Student: This target, a DUF1840 domain-containing protein from Alcaligenaceae, ends in a tryptophan. How does the starting nanobody meet it?

Target: MLIKFVSKASGSILMLAKDALPVLIAAGKHFDNDEVPPRGVFTVAQLPTALVNLKEAMHNAVEPEEREDEDLPKQKLNIVQAVGFKQRAFPLFEMLREAEKAGVDVMWEPADSPW

Nanobody: QVQLQESGGGLVQPGGSLRLSCAASGFTSSDYIDNWVRQAPGEGREWVSSITSYDGSTYYADSVKGRFTIARDNVKNTLYLLMDSLKSDDTAVYYCARIDGSYGIFTPRDASWGQGTQVTVSS

Predicted starting complex, target first:
Amino acid sequence: MLIKFVSKASGSILMLAKDALPVLIAAGKHFDNDEVPPRGVFTVAQLPTALVNLKEAMHNAVEPEEREDEDLPKQKLNIVQAVGFKQRAFPLFEMLREAEKAGVDVMWEPADSPW
Amino acid sequence: QVQLQESGGGLVQPGGSLRLSCAASGFTSSDYIDNWVRQAPGEGREWVSSITSYDGSTYYADSVKGRFTIARDNVKNTLYLLMDSLKSDDTAVYYCARIDGSYGIFTPRDASWGQGTQVTVSS
């Protein structure tokens, strides 16, 4: 299922629900069945906490566990982890940040169109 | 960067048919959304139809449902819009646009656009 993130402060972005799930969980959403509901919202009141949570998750995704295995190629491990989650999270993080600055909600809905 | 070039526009009578083509070349990711968007004289851009590369899902604006068909030929790397039962309200410049889906993210604002092809429906 393709979902569209919308905000009055930003242009929309689209993601497959399977790719959006870990990003939404990292931003503080909870889903009982590991399924993104067709519609949802980050209200203005929720935006500061969502931004802190998502920023922290993006940071943690790039930090290698150096103490556990110093023989592991850190650069290869960091690149794989950072490219996957960080690349998906960054556009939503920016949308949330612009929405907080403007005092507006961020919503998601089923994509009836990409535009 | 992907390069897009539309063709197939022209003058047609009401009730007529046209097929638009959009040839794609250059660099592109494997995941993208291809679109037809039109702009009538004095109007803003209006989304018409979309097709996804990853599962072939199709989407249509209500104003064209049942009359227009979007299709893609992966061998020719060409997007089509088959337009039937044309009306005067369909008169517009038709653009193709590709939204690149790197890492599963599709950002319409960053779409690549063709230069457009004119469709005129008049009696």

Tutor: Numbering each chain sequentially, that is target W115, surrounded by binder N35, W47, I99, P108, A111 and W113. The binder's CDR3 loop also pairs with the target strand at L14 and reaches helical Q87, R88 and P91. These structures are computed, as is every verdict on whether a mutation helps, harms or leaves binding alone; nothing is measured.

Student: What does I105G do in CDR3?

Tutor: The modelled interaction gets far weaker. Isoleucine rests against target M15, R88 and P91, whereas the mutant cannot be placed reliably. Glycine probably leaves that hollow empty and loosens the loop.

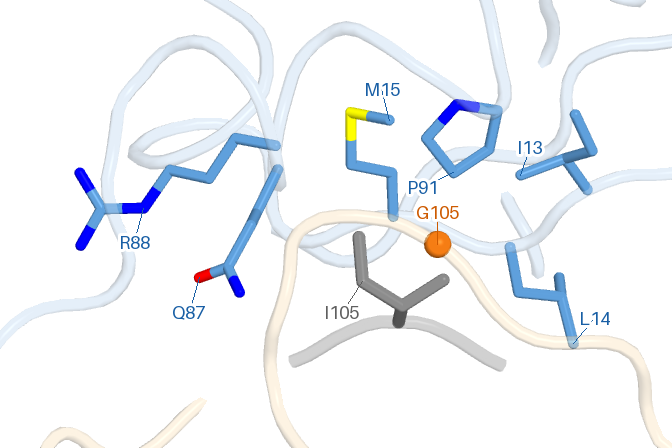
I105G near target M15, R88 and P91, with the old side chain gray, the new one orange and target residues blue. Throughout, dashed lines are the polar contacts of just the one model drawn; the text goes by what most predictions agree on, which may be fewer bonds.

Student: And Y59L in CDR2, with Y103F and F106L in CDR3?

Tutor: The predicted effect is strongly negative. Binder L106 keeps the backbone hydrogen bond to target L14 but no longer reaches L2, which position 59 also stops grazing. Binder F103 preserves tyrosine's contacts. Uncovering hydrophobic L2 may be the cost, though no mutation is isolated.

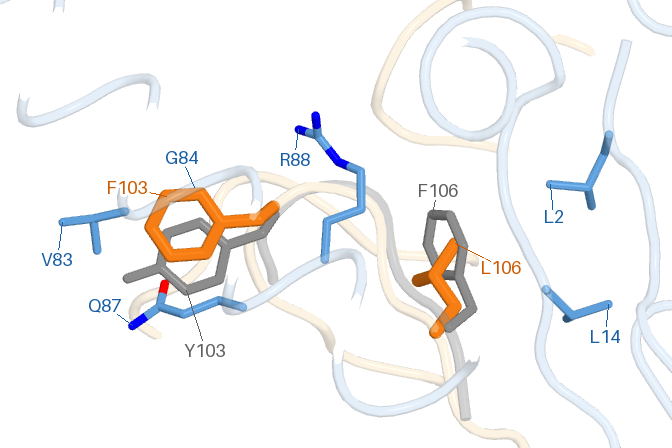
Y103F and F106L with target L2, L14, Q87 and R88.

Student: What about I105Y?

Tutor: Predicted binding falls sharply. Tyrosine keeps target P91 and picks up I13, but gives up M15 and R88. A broad ring seems to fit this spot less well than a compact branched side chain.

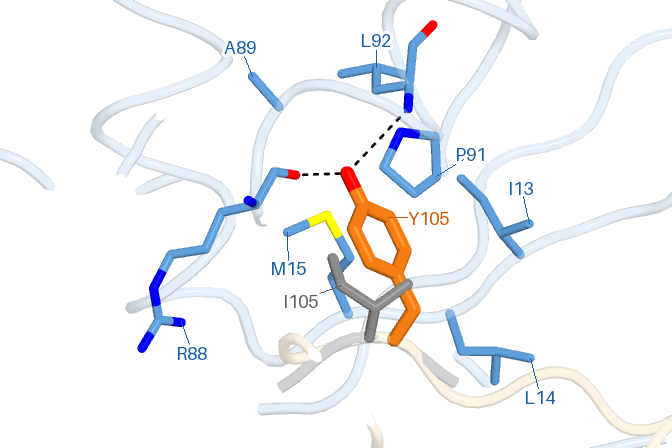
I105Y among target I13, M15, R88 and P91.

Student: How does N35Q in CDR1 fare with Y59D and F106D?

Tutor: The modelled interaction is much weaker, and no dependable pose emerges. In the baseline, binder N35 hydrogen-bonds to target W115, and binder F106 covers target L2 and L14. A charge against those leucines is plausibly costly, but the blame cannot be divided.

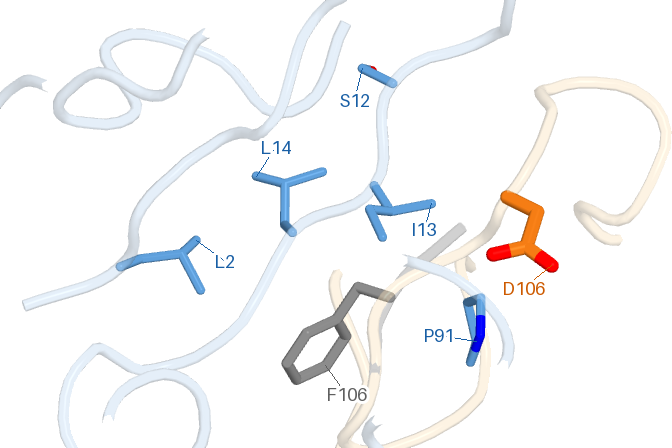
F106D laid onto the baseline pose, near target L2 and L14.

Student: And F106Y alone?

Tutor: The predicted effect is positive, making this mutant the baseline. The ring still covers target L2 and L14, and the backbone bond persists. Elsewhere, binder Y103 gains a hydrogen bond to target Q87. The added hydroxyl has no evident partner, so the cause is unclear.

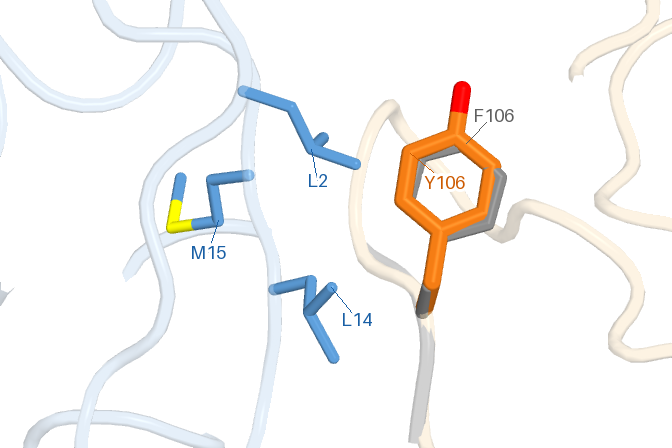
F106Y beside target L2, L14 and M15.

Student: What follows from I33L in CDR1, I99L in CDR3 and the reversal Y106F?

Tutor: A large loss in predicted binding. Binder L33 settles against target L2, but binder F106 leaves it, and binder L99 and W47 both lose target P114. New contacts, including a salt bridge from binder D55 to target K18, apparently cannot compensate.

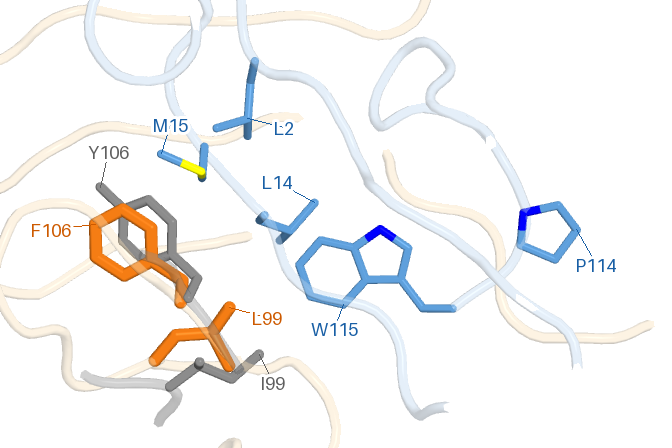
Y106F and I99L with target L2, L14, P114 and W115.

Student: How about I105F, Y106W and A111S, all in CDR3?

Tutor: Together they greatly weaken the modelled interaction, leaving no trustworthy placement. Binder A111 only brushes target W115 in the baseline, while positions 105 and 106 sit closely against the target. Enlarging both may crowd the interface.

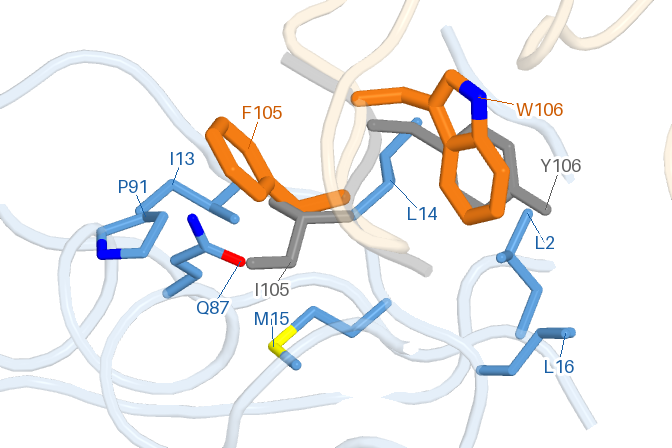
Y106W and I105F near target L2, L14, M15 and P91.

Student: What does T107N do, next along the loop?

Tutor: Its predicted effect is heavily negative. Threonine and asparagine both merely skim target S12 and I13, though binder Y103 loses its hydrogen bond to target Q87. The contacts explain little; perhaps threonine's branching supports an extended backbone.

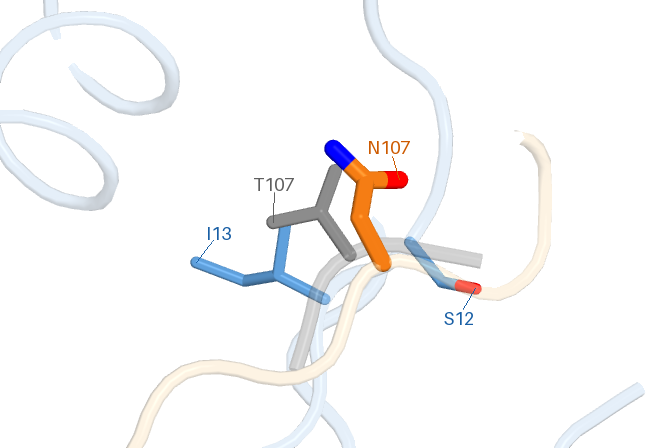
T107N beside target S12 and I13.

Student: And I99M?

Tutor: The computed interaction weakens greatly. Methionine keeps target P114 but loses W115, and binder P108 slips off P114. Although binder N35 and A111 gain contacts with that tryptophan, a flexible chain may support the target's tail less well than isoleucine does.

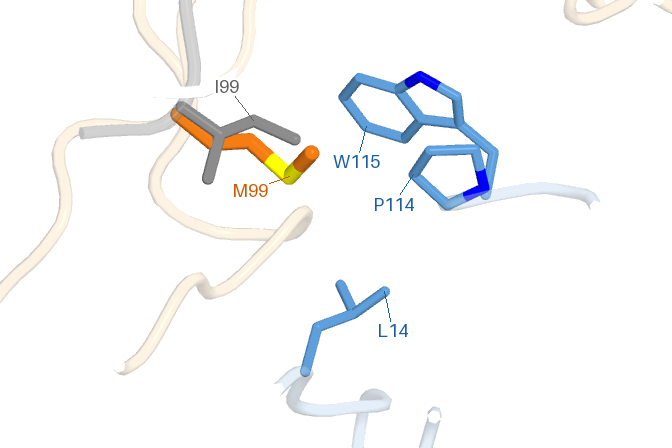
I99M with target L14, P114 and W115.

Student: What happens with Y103T, G104N and P108V in CDR3?

Tutor: Predicted binding drops steeply, and the pose becomes uncertain. The mutant removes a ring lying against target Q87, a glycine close to the target strand, and a proline touching target L14, P114 and W115. Either lost packing or altered loop shape could be responsible.

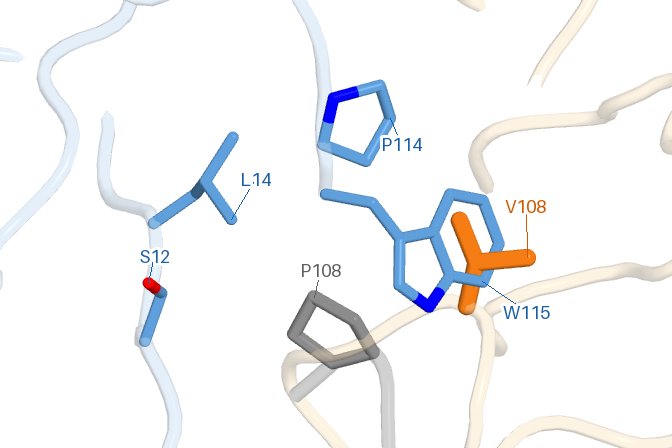
P108V laid onto the baseline pose, near target L14, P114 and W115.

Student: And I33L with Y103V and T107I?

Tutor: The predicted effect is severely negative, with no reliable structure to inspect. Of these binder positions, only 103 makes substantial baseline contacts, with target Q87 and R88. Losing its ring is a reasonable suspect, though unproven.

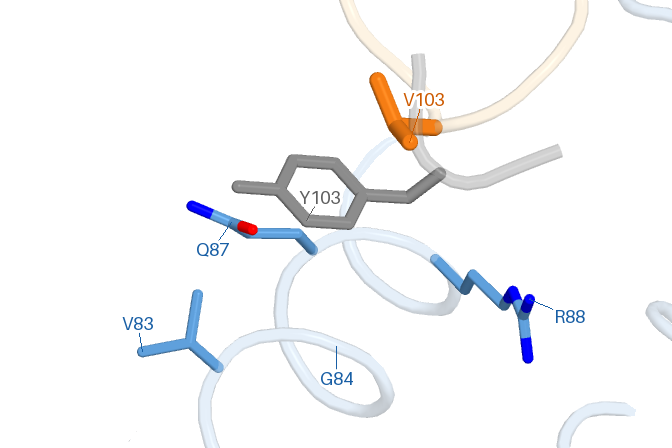
Y103V laid onto the baseline pose, near target G84, Q87 and R88.

Student: What does I105V do?

Tutor: The modelled interaction gets stronger, and V105 joins Y106 in the baseline. Valine retains target M15, R88 and P91 and adds I13. Binder Y103 now leans on target R88 while losing its hydrogen bond to Q87, so that bond looks dispensable. Being one carbon smaller may let valine seat the loop more snugly.

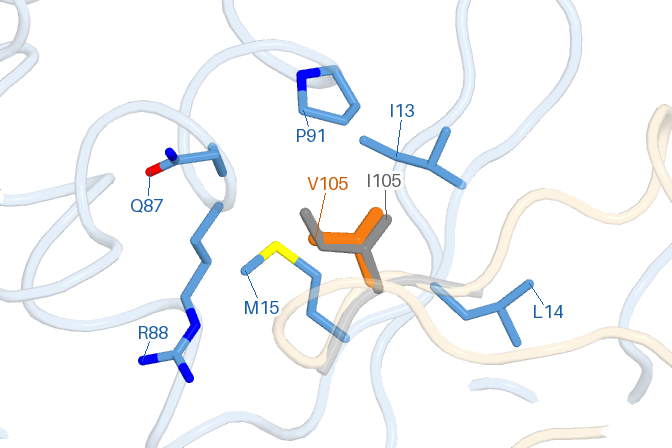
I105V among target I13, M15, R88 and P91.

Student: And P108I?

Tutor: It makes the modelled interaction far weaker. Isoleucine adds packing and a backbone hydrogen bond with target S12, but loses proline's backbone bond to target W115. Despite gains elsewhere, binder I99 loses target P114 and binder Y106 loses target L2. The trade seems unfavorable in this setting.

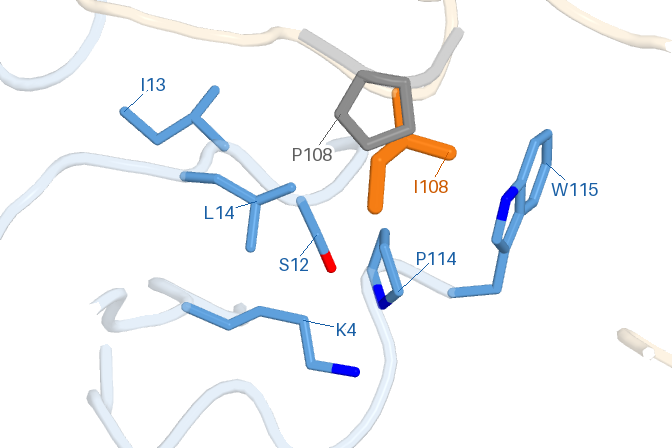
P108I with target S12, L14, P114 and W115.

Student: What about Y103F by itself?

Tutor: Predicted binding is essentially unchanged, so the baseline keeps tyrosine. Phenylalanine holds the same contacts with target Q87 and R88, including the backbone hydrogen bond, and also touches G84. The hydroxyl appears unnecessary here.

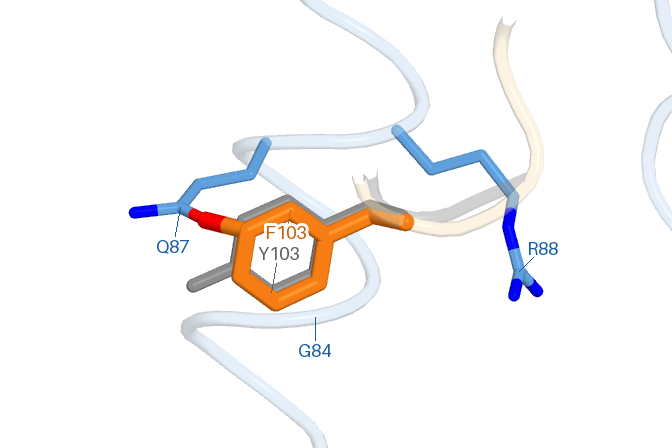
Y103F beside target G84, Q87 and R88.

Student: And S102Y, one position earlier in CDR3?

Tutor: The predicted effect is about neutral, and the baseline stands. Serine has no consistent partner, while tyrosine lies against target Q87. An added contact need not bring a benefit.

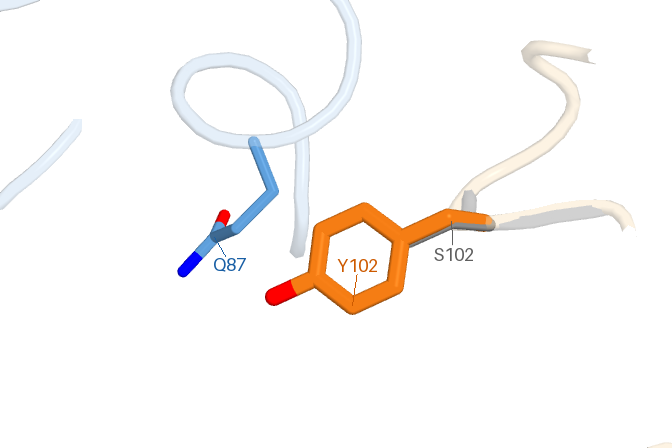
S102Y beside target Q87.

Student: What if I33L, S102Y and P108I come together?

Tutor: The computed interaction strengthens, and all three enter the baseline. The pose shifts: binder L33 closes on target L2, Y102 meets target Q87 and P91, and I108 contacts target K4, S12, L14 and W115, pairing backbones with S12. In the binder framework, R45 gains a backbone bond to target W115, and W47 trades target S113 and P114 for L2 and A111. Since P108I alone is predicted to hurt and S102Y alone is neutral, the mutations may cooperate through the new pose. I33L is never isolated.

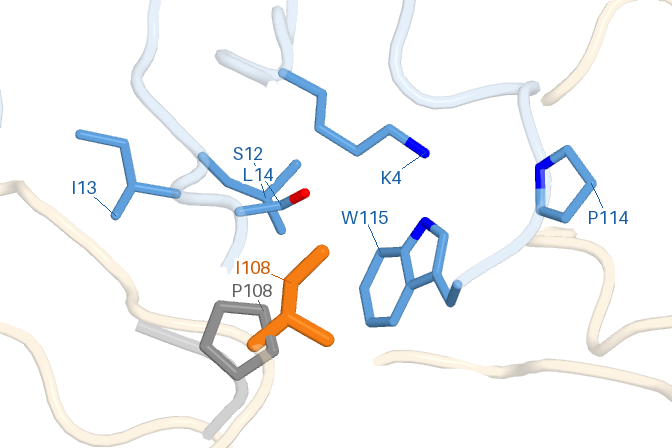
P108I with target K4, S12, L14 and W115.

Student: How does S50N in CDR2 fare?

Tutor: The predicted effect is large and negative. Either residue only grazes target L2, but binder W47 loses L2 and binder T52 loses target L16. The larger amide may disturb its neighbors' packing.

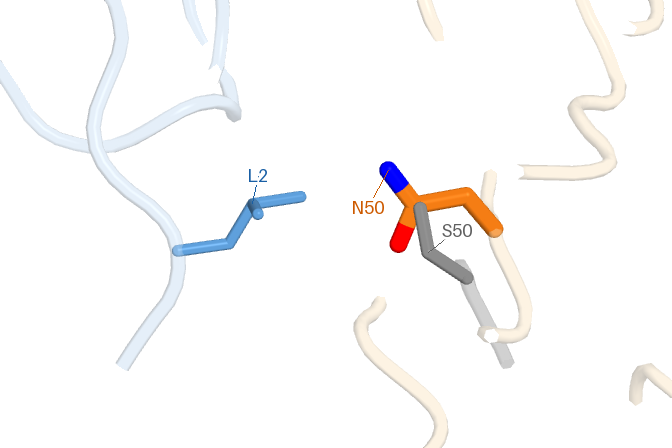
S50N near target L2.

Student: And G104F, V105Y and Y106V?

Tutor: The modelled interaction becomes much weaker, with no convincing pose. In the baseline, binder G104 skims target L14, M15 and D19, V105 fills the hollow by target P91, and Y106 covers target L14. Consecutive new rings may not fit, consistent with I105Y, though any of the three could contribute.

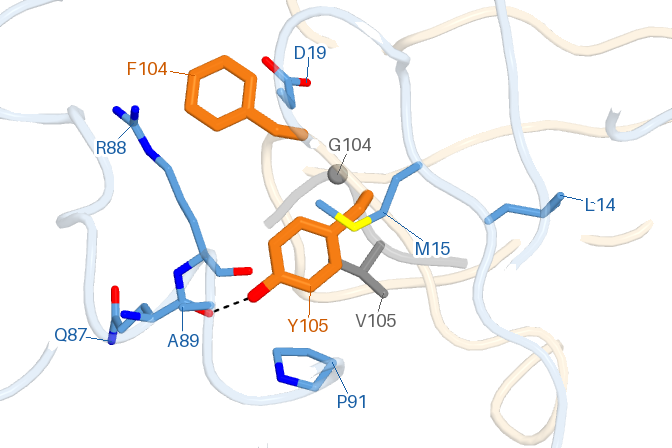
V105Y and G104F near target M15, D19, R88 and P91.

Student: Which design comes out best overall?

Tutor: The one carrying I33L, S102Y, I105V, F106Y and P108I. Its interface is confidently modelled, and its predicted binding is far stronger than the start's.

Its sequence: QVQLQESGGGLVQPGGSLRLSCAASGFTSSDYLDNWVRQAPGEGREWVSSITSYDGSTYYADSVKGRFTIARDNVKNTLYLLMDSLKSDDTAVYYCARIDGYYGVYTIRDASWGQGTQVTVSS

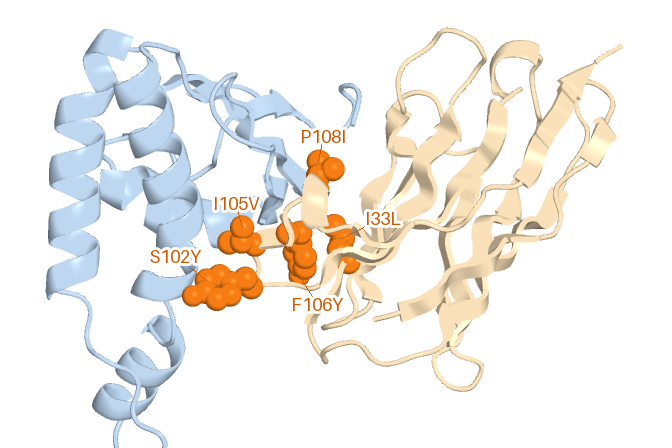
The final complex, target pale blue and binder pale orange, with side chains that differ from the start as orange spheres.

Student: So what does this target want from a binder?

Tutor: The predictions favor a CDR3 that pairs backbones with target L14 and S12, through binder positions 106 and 108, and covers the adjacent nonpolar surface. Position 105 suits a small branched side chain, valine best among those tried, against target I13, M15, R88 and P91. Tyrosine is preferred at 106, while tyrosine or phenylalanine serves at 103.

They also favor enclosing target W115 with binder N35, V37, W47, I99, I108 and W113, and covering target L2 with binder L33, W47 and Y59. Isoleucine at 108 is favored only alongside L33 and Y102.

On the binder, they argue against glycine or a large ring at 105, methionine at 99, and asparagine at 50 or 107, even though those last two positions make little direct contact when mutated. Keeping G104 and a ring at 103 also looks prudent, although that evidence comes only from combined mutations.